Researcher: How does a binder hold on to a surface where acidic side chains lie among exposed aromatic rings? The carboxylates need polar partners if they lose their water, while the rings favor nonpolar cover. That is the problem at this site, made mostly of loops, on the mitotic checkpoint protein BUB3.3 of Arabidopsis thaliana.

The target sequence is: MSGDRLEFENPIEDAVSRLRFSPQSNNLLVASWDSYLRLYDVESSSLSLELNSQAALLDCCFENESTSFTSGSDGFIRRYDLNAGTVDTIGRHDDISTSIVYSYEKGEVISTGFDEKIKFWDTRQRESLVFSTDAGGAVGCVTVSGNNLVVCVDASMHIYDLRNLDEAFQSYASQVEVPIRCITSVPYSRGYAVGSVDGRVAVDFPNTSCSSEIKYSFRCHPKSRNGRLDGVCINAIEFSPCGSGTFVTGDNEGYVISWNAKSRRRLNELPRYSNSIASLAFDHTGELLAIASSHTYQDAKEKEEAPQVFIHRL

The starting nanobody is: QVQLQESGGGLVQPGGSLRLSCAASGFTFSTYAMSWVRQAPGEGREWVSSISWSGGSTYYADSVKGRFTIARDNVKNTLYLLMDSLKSDDTAVYYCAKHSYGLPWSRFDYWGQGTQVTVSS

This is the structural model for those sequences.
Amino acid sequence: MSGDRLEFENPIEDAVSRLRFSPQSNNLLVASWDSYLRLYDVESSSLSLELNSQAALLDCCFENESTSFTSGSDGFIRRYDLNAGTVDTIGRHDDISTSIVYSYEKGEVISTGFDEKIKFWDTRQRESLVFSTDAGGAVGCVTVSGNNLVVCVDASMHIYDLRNLDEAFQSYASQVEVPIRCITSVPYSRGYAVGSVDGRVAVDFPNTSCSSEIKYSFRCHPKSRNGRLDGVCINAIEFSPCGSGTFVTGDNEGYVISWNAKSRRRLNELPRYSNSIASLAFDHTGELLAIASSHTYQDAKEKEEAPQVFIHRL
Amino acid sequence: QVQLQESGGGLVQPGGSLRLSCAASGFTFSTYAMSWVRQAPGEGREWVSSISWSGGSTYYADSVKGRFTIARDNVKNTLYLLMDSLKSDDTAVYYCAKHSYGLPWSRFDYWGQGTQVTVSS
């Protein structure tokens, strides 16, 4: 296993759902099904706080260095004051809330849930819920980039213009043609990279006017004669912020693989982790990669050893 | 104290219908996913159906899809299984199971005592 293992005051007792670095520092959020949101200062190698809730946490995001949010299995959207060490609820989905992101363009929190809604929250308002719209289906994953919000429903990307939310979303079919498990924005283009439940990656360019932006797809693992690595779900995909075209994938077999999207080459593979790779995150410089070795409950064949978080230096 | 009490089982002819109920107490029912699991004589346990905490998301084993309907009433704290077009293969003890979270694919943490369903030709 590669990297330095993080230590926590309350050991992680169930799946890690999401890792996120601060966009401004090496503060790392760790969201877990054990109901804790944990904040870790990677630079000082110290745990900053652990805040317990009443539900499995399924996603998290930073607003800034002092405020973060989670989505939970009970549908509640929770706000965390990271300085005071407190948590409160700002609203709720009518079913499981699976994803949460922050839009700096709108100054709003955006959440999705199994109620097939996309909800927009502005905590500067007396009533935090400021807009709600249909996702067009059960949302599997979400990304926000500039003025675009993309929610994945099955094999499609549903693309919303944050400047014109009253208009219907555009539907774009991914090349993977099977359910999308994870999505990230390509940092140097208007493209998106997706990982599928069957082990494929696609780089797509919805609504591109640039003739050099040519979509492509590939399998992360060669087909095995016995089919062992065939259909291995890609749980996480993340680009390095440094613009080199480097991105990483994490899968249900515990592999972390780096790729270059510009040259379309496989770069490196880390030693296999004991659990599935549930989440990956680059720090804001691209020098650190946080890795969650954890079951995801998405595949009955997953190992369920103790979840662990590692920091790998690049 | 978590308690799950199944009822509604019985003897039915092939092609018939039954409605199972599970009364839940000792926890906040409306925050947890629930499932039905069955066990035929001499067999292992077989997952039948699951439902999210709100009832908005439902899941079925292939063997029962299109014939069974899971439902919940979060006001009455009751889980239901509506079984139509019953076959002899459906003969089993049916258990109500509570998940650890509101997600229908999380672990089970508590089980009821079961209710017998017998489909006789």

Modeller: Every structure and binding effect discussed here is inferred by computation, not measured. Numbering runs sequentially along each chain, without an antibody scheme.

Two binder loops make the starting interface. In CDR2, Ser52, Ser54 and Ser57 hydrogen-bond to target Asp95, with Trp53 packed alongside. In CDR3, Tyr101, Leu103, Trp105 and Ser106 gather around target Trp33, while Arg107 forms salt bridges with target Asp14 and Glu304. Each trial edits the binder and is compared with the baseline, the best design so far.

Researcher: What happens with Thr31Ser in CDR1 and Tyr110Val in CDR3?

Modeller: The pair is predicted to be neutral, so the baseline stays. Neither position has a lasting contact with the target before or after, which may be why smaller side chains are tolerated.

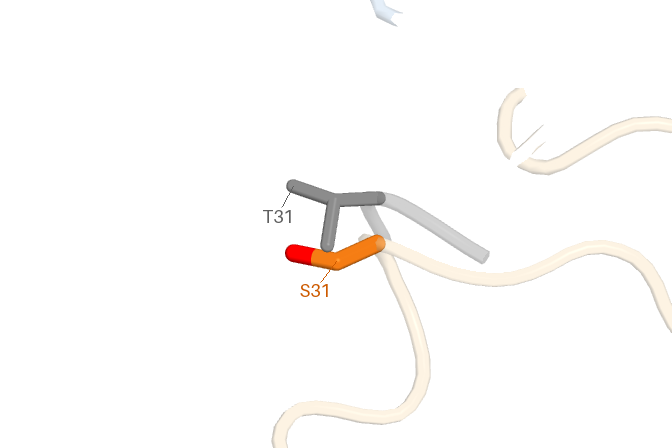
Thr31Ser is shown with the old side chain gray and the new one orange; target residues, blue in close-ups, are too distant to appear here. In every panel, a dashed line is a polar contact in that particular model; the text counts only contacts that most of the models share.

Researcher: And Thr31Ser with Ser106Arg in CDR3?

Modeller: That is predicted to be strongly deleterious and is dropped. Binder Ser106 rests against target Trp33, whereas the edited binder has no reliable placement. Since Thr31Ser was tolerated earlier, the likelier cause is an arginine too large for the space beside that ring.

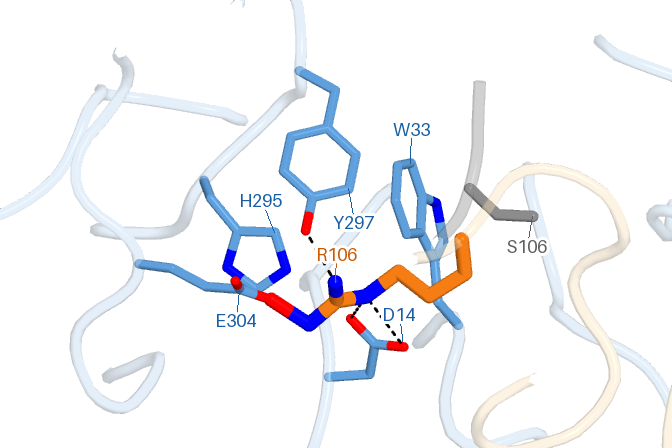
Ser106Arg is shown with target Asp14, Trp33, His295, Tyr297 and Glu304.

Researcher: What about Thr31Ser with His99Glu, also in CDR3?

Modeller: The prediction is again strongly deleterious, and neither edit is kept. Neither original residue holds a steady target contact, and the new binding geometry is uncertain, so contacts offer no explanation. Glutamate might disturb the loop or add unwelcome charge near an acidic surface.

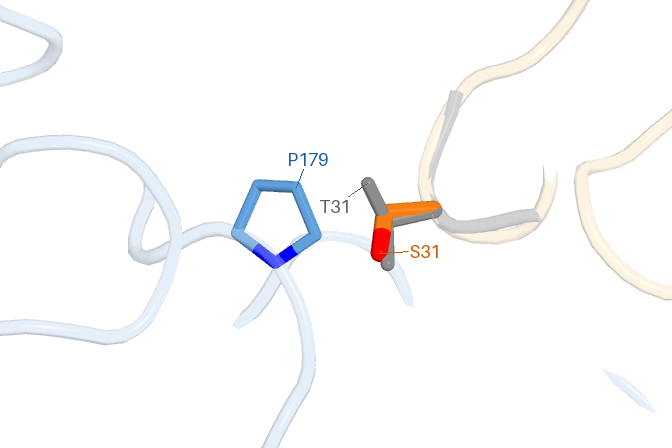
Thr31Ser is shown near target Pro179, with the old binder laid onto the new pose.

Researcher: How do the CDR3 edits Ser100Lys and Leu103Ile fare?

Modeller: They are predicted to be strongly beneficial, and both enter the baseline. Binder Lys100 just grazes target Asp14, where serine made no persistent contact. Binder Ile103 packs against target Trp33, Leu58, Ser73 and Ile96, as leucine did. Complementary charge or a better-fitting branched shape could help, but this trial cannot separate them.

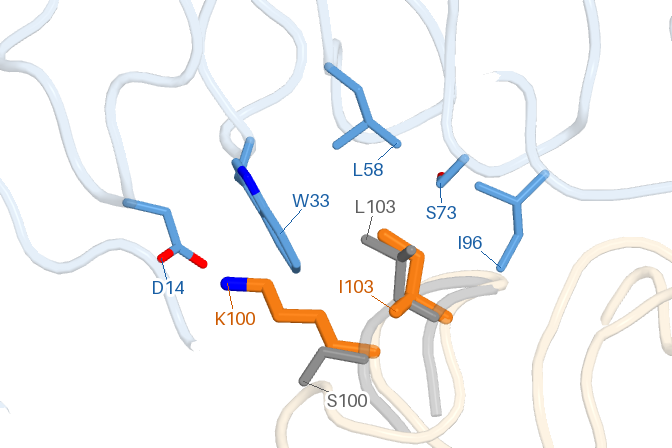
Leu103Ile and Ser100Lys are shown with target Asp14, Trp33, Leu58, Ser73 and Ile96.

Researcher: What follows from Ser54His in CDR2 and Gly102Leu in CDR3?

Modeller: A strongly deleterious effect is predicted, so the baseline stands. Binder Ser54 hydrogen-bonds to target Asp95 and the Asp94 backbone, and binder Gly102 lightly brushes target Ser73 and Ile96. With both enlarged, no convincing complex emerges. Either position may lack room for the added bulk.

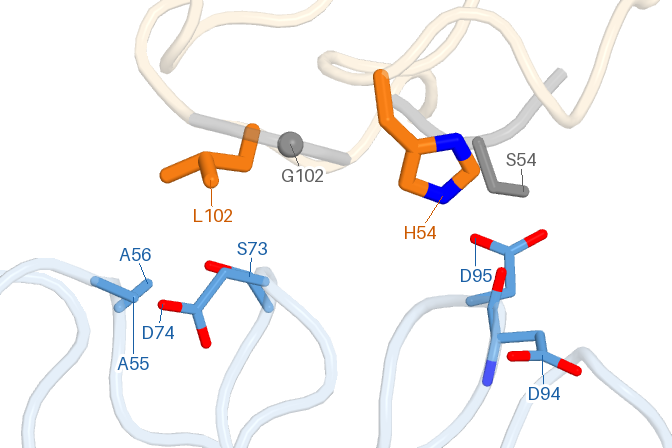
Ser54His and Gly102Leu are shown with target Ala55, Ala56, Ser73, Asp74, Asp94 and Asp95.

Researcher: And Thr31Glu together with Lys100Ser and Ile103Leu?

Modeller: This set is predicted to be strongly deleterious and is discarded. It undoes the earlier edits near target Asp14 and Trp33, and the binder can no longer be placed with confidence. It differs from the starting nanobody only by Glu31, so extra negative charge may also contribute.

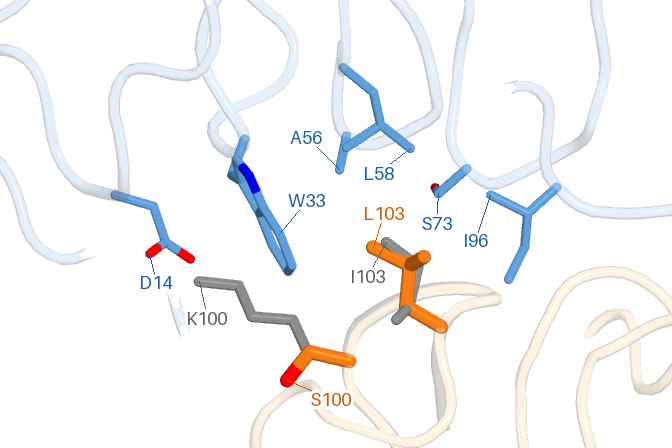
Ile103Leu and Lys100Ser are shown with target Asp14, Trp33, Ala56, Leu58, Ser73 and Ile96.

Researcher: What about Thr31Ser, Tyr59Trp and Ser106Ala, one in each CDR?

Modeller: Together they are predicted to be beneficial, and all carry forward. Binder Trp59 packs against target Phe114 and binder Ala106 against target Trp33, rings that the baseline's tyrosine and serine only skim. Binder Ser31 makes no steady contact. Binder Ser57 moves its hydrogen bond from target Asp95 to the Phe114 backbone. Better cover of the rings is a plausible reason, though no single edit can be credited.

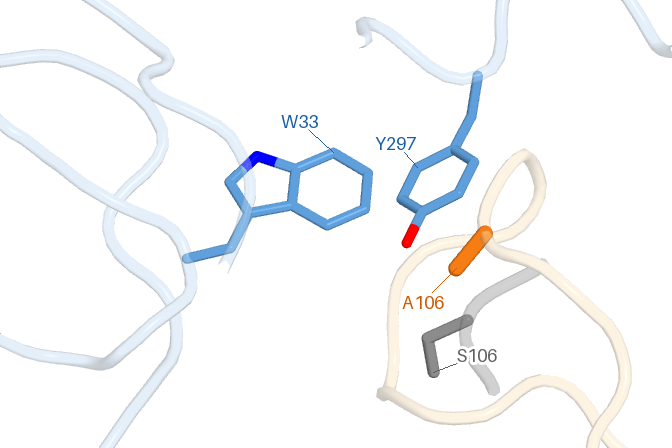
Ser106Ala is shown with target Trp33 and Tyr297.

Researcher: How does the binder respond to Ser57Thr, Trp59Phe and Ile103Val?

Modeller: The predicted effect is neutral, and none is kept. Binder Thr57 hydrogen-bonds to target Asp95 instead of the Phe114 backbone. The smaller Phe59 hardly reaches target Phe114, and Val103 loses touch with target Leu58. Gains and losses, including shifted hydrogen bonds nearby, may cancel.

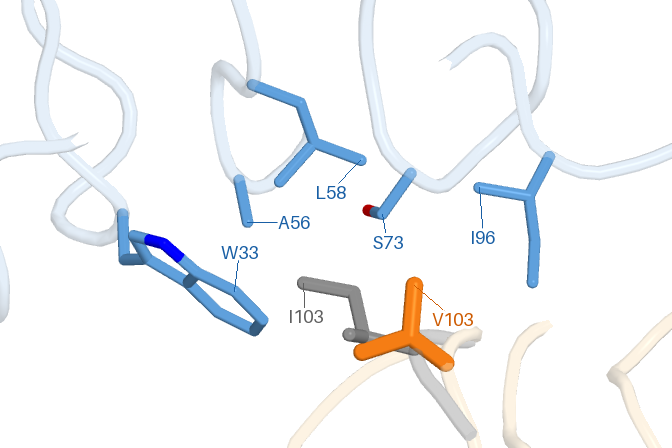
Ile103Val is shown with target Trp33, Ala56, Leu58, Ser73 and Ile96.

Researcher: And Gly56Lys with Trp59Phe, both in CDR2?

Modeller: This pair is predicted to be beneficial and joins the baseline. Binder Gly56 has only glancing contacts, whereas lysine lies against target Asp115 and Glu116. Binder Phe59 keeps the packing against target Phe114. A positive side chain beside acidic ones could explain the gain, although no salt bridge is modelled there and the edits are not separated.

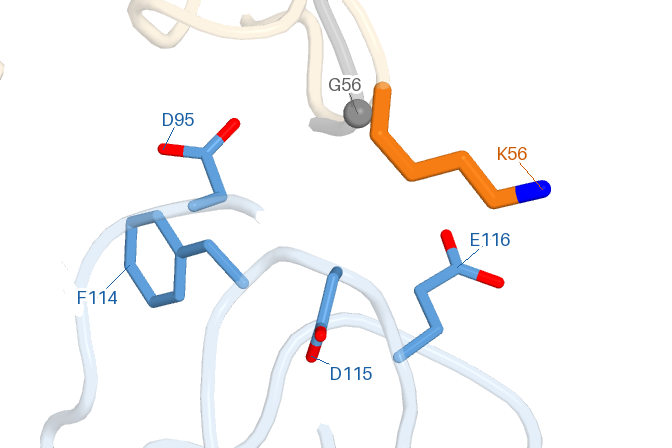
Gly56Lys is shown with target Asp95, Phe114, Asp115 and Glu116.

Researcher: What does Lys65Arg do in the framework?

Modeller: It is predicted to be neutral and is not adopted. The charge is conserved, and neither side chain engages the target steadily. Some contacts lapse elsewhere, including the bond from binder Ser54 to the target Asp94 backbone, without evident cost.

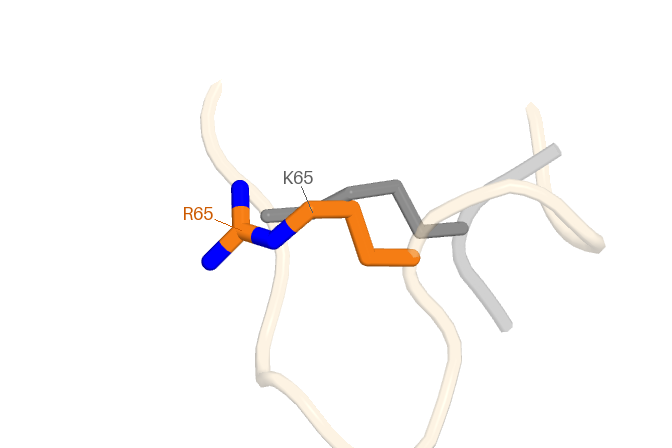
Lys65Arg is shown with no target residue near enough to draw.

Researcher: And if Ser57Val in CDR2 accompanies Lys65Arg?

Modeller: That combination is predicted to be deleterious, leaving the baseline unchanged. Valine still lies against target Phe114 but lacks the hydroxyl to bond with its backbone. Binder Lys56 also leaves target Asp115 and Glu116 for Asp94, and binder Ser54 loses its backbone hydrogen bond to target Asp95. Since Lys65Arg alone was neutral, valine seems unfavorable in this particular setting.

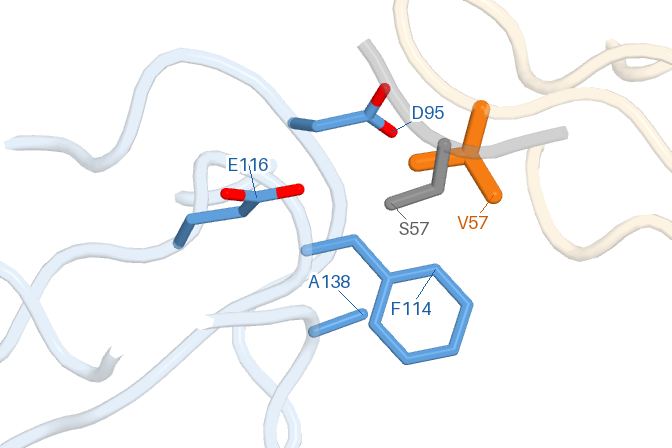
Ser57Val is shown with target Asp95, Phe114, Glu116 and Ala138.

Researcher: What about Trp53Arg in CDR2, on its own?

Modeller: The prediction is neutral, and tryptophan stays. Arginine preserves the hydrogen bond to the target Ser73 backbone and the packing against Asp95, but gives up target Asp74, Asp94 and Ile96 and approaches the positive Arg92. Attraction to the generally acidic patch may offset those costs.

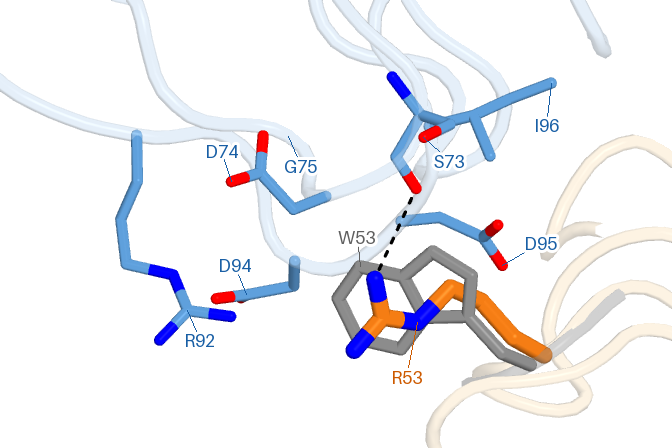
Trp53Arg is shown with target Ser73, Asp74, Arg92, Asp94, Asp95 and Ile96.

Researcher: How do Arg107Lys and Tyr110His in CDR3 compare with the baseline?

Modeller: They are predicted to be neutral and are not retained. Like arginine, binder Lys107 rests against target Tyr297 and forms a salt bridge with Glu304, though the hydrogen bond to Tyr297 goes. Binder position 110 still has no stable contact. Either cation appears to serve here.

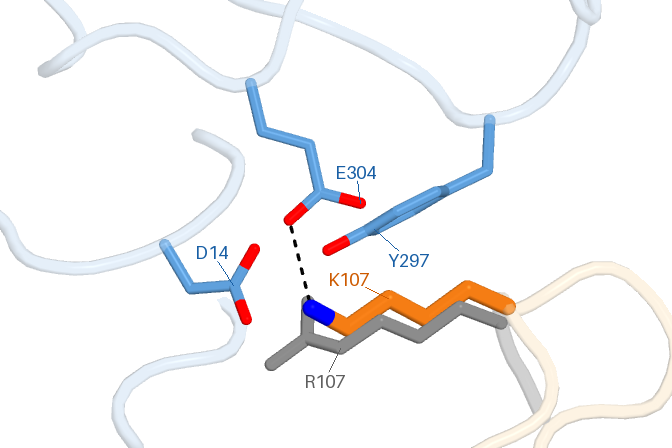
Arg107Lys is shown with target Asp14, Tyr297 and Glu304.

Researcher: What happens with Phe27Gly in CDR1 plus Ser57Val?

Modeller: The pair is predicted to be slightly beneficial, and both carry forward. Binder Val57 trades the hydrogen bond to the target Phe114 backbone for contact with Ala138, while still touching Phe114. Binder position 27 has no lasting contact either way, so any effect is probably indirect. Given its earlier result with Lys65Arg, valine's value seems to depend on context.

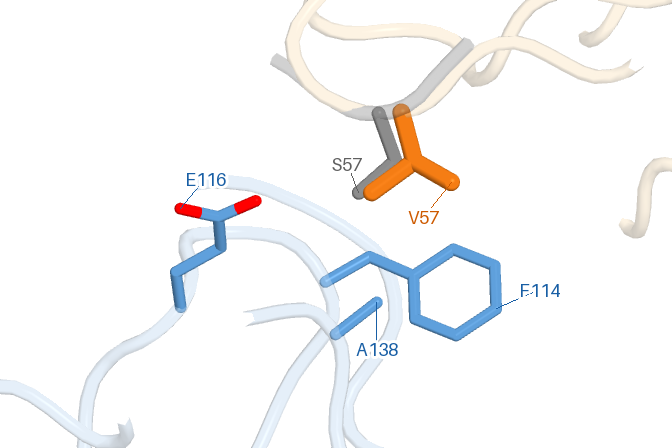
Ser57Val is shown with target Phe114, Glu116 and Ala138.

Researcher: And Trp53Tyr with Arg107Asn?

Modeller: A neutral effect is predicted, so neither is taken up. Binder Tyr53 packs less widely than tryptophan but hydrogen-bonds to the target backbone at Asp74 and Ile96 as well as Ser73. Binder Asn107 stays against target Tyr297 and replaces the Glu304 salt bridge with a hydrogen bond. A charge may be dispensable there, unless one edit masks the other.

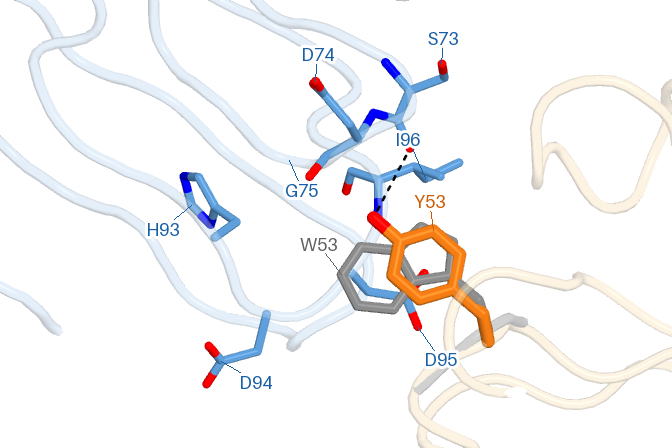
Trp53Tyr is shown with target Ser73, Asp74, His93, Asp94, Asp95 and Ile96.

Researcher: What about Val57Ile, Arg107Lys and Tyr110His?

Modeller: These are also predicted to be neutral, and the baseline holds. Binder Ile57 reaches target Glu116 in addition to Phe114 and Ala138, with no apparent reward. Binder Lys107 maintains the salt bridge to target Glu304, and binder His110 remains unengaged.

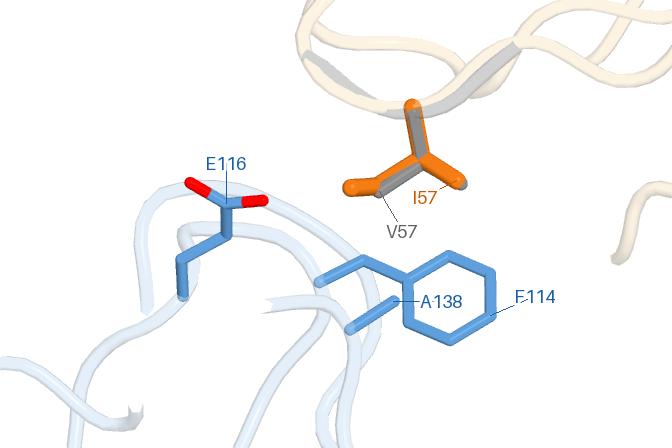
Val57Ile is shown with target Phe114, Glu116 and Ala138.

Researcher: And Gly27Phe, Ser54Thr and Val57Thr?

Modeller: That set is predicted to be strongly deleterious and is dropped. Binder Thr54 still bonds to target Asp95, but no longer through its backbone, and binder Trp53 loses its hold on target Ser73 and Asp74. Binder Thr57 exchanges target Ala138 for a bond to the Phe114 backbone, while binder Phe27 makes no steady contact. A new salt bridge from binder Lys100 to target Asp14 does not compensate. Phe27 and Thr57 were tolerated together earlier, so the added methyl at position 54 is a suspect, though unproven.

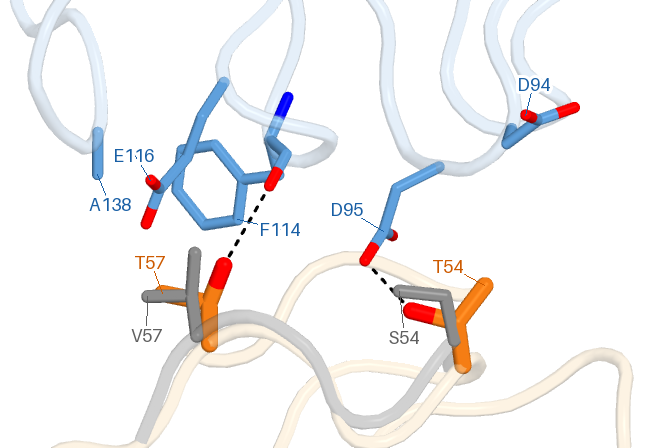
Val57Thr and Ser54Thr are shown with target Asp94, Asp95, Phe114, Glu116 and Ala138.

Researcher: Which design is best overall?

Modeller: It carries Phe27Gly, Thr31Ser, Gly56Lys, Ser57Val, Tyr59Phe, Ser100Lys, Leu103Ile and Ser106Ala. Relative to the start, these edits together are predicted to be strongly beneficial, and the interface is modelled with confidence.

Its sequence is: QVQLQESGGGLVQPGGSLRLSCAASGGTFSSYAMSWVRQAPGEGREWVSSISWSGKVTFYADSVKGRFTIARDNVKNTLYLLMDSLKSDDTAVYYCAKHKYGIPWARFDYWGQGTQVTVSS

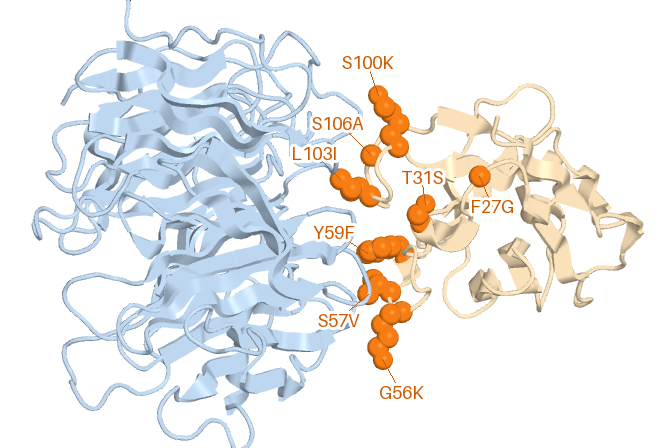
The whole final complex is shown with the target pale blue, the binder pale orange and side chains that differ from the start as orange spheres.

Researcher: What does this target want from a binder?

Modeller: The predictions favor close nonpolar cover for its aromatic rings. Binder Tyr101, Ile103, Trp105 and a small Ala106 surround target Trp33, while binder Val57, Pro104, Trp105 and an aromatic residue at 59 cover target Phe114.

They also favor polar partners for its acids: small hydroxyls at binder 52 and 54 for target Asp95, binder Tyr101 for target Asp14, and a cation or hydrogen-bond donor at binder 107 for target Glu304. Lysines at binder 56 and 100 each belong to a beneficial pair. Binder 53 accepts several large side chains that bond to the target Ser73 backbone.

The predictions argue against added bulk at binder 54, 102 and 106 and against glutamate at 31 or 99, though each of these warnings comes from edits made in combination.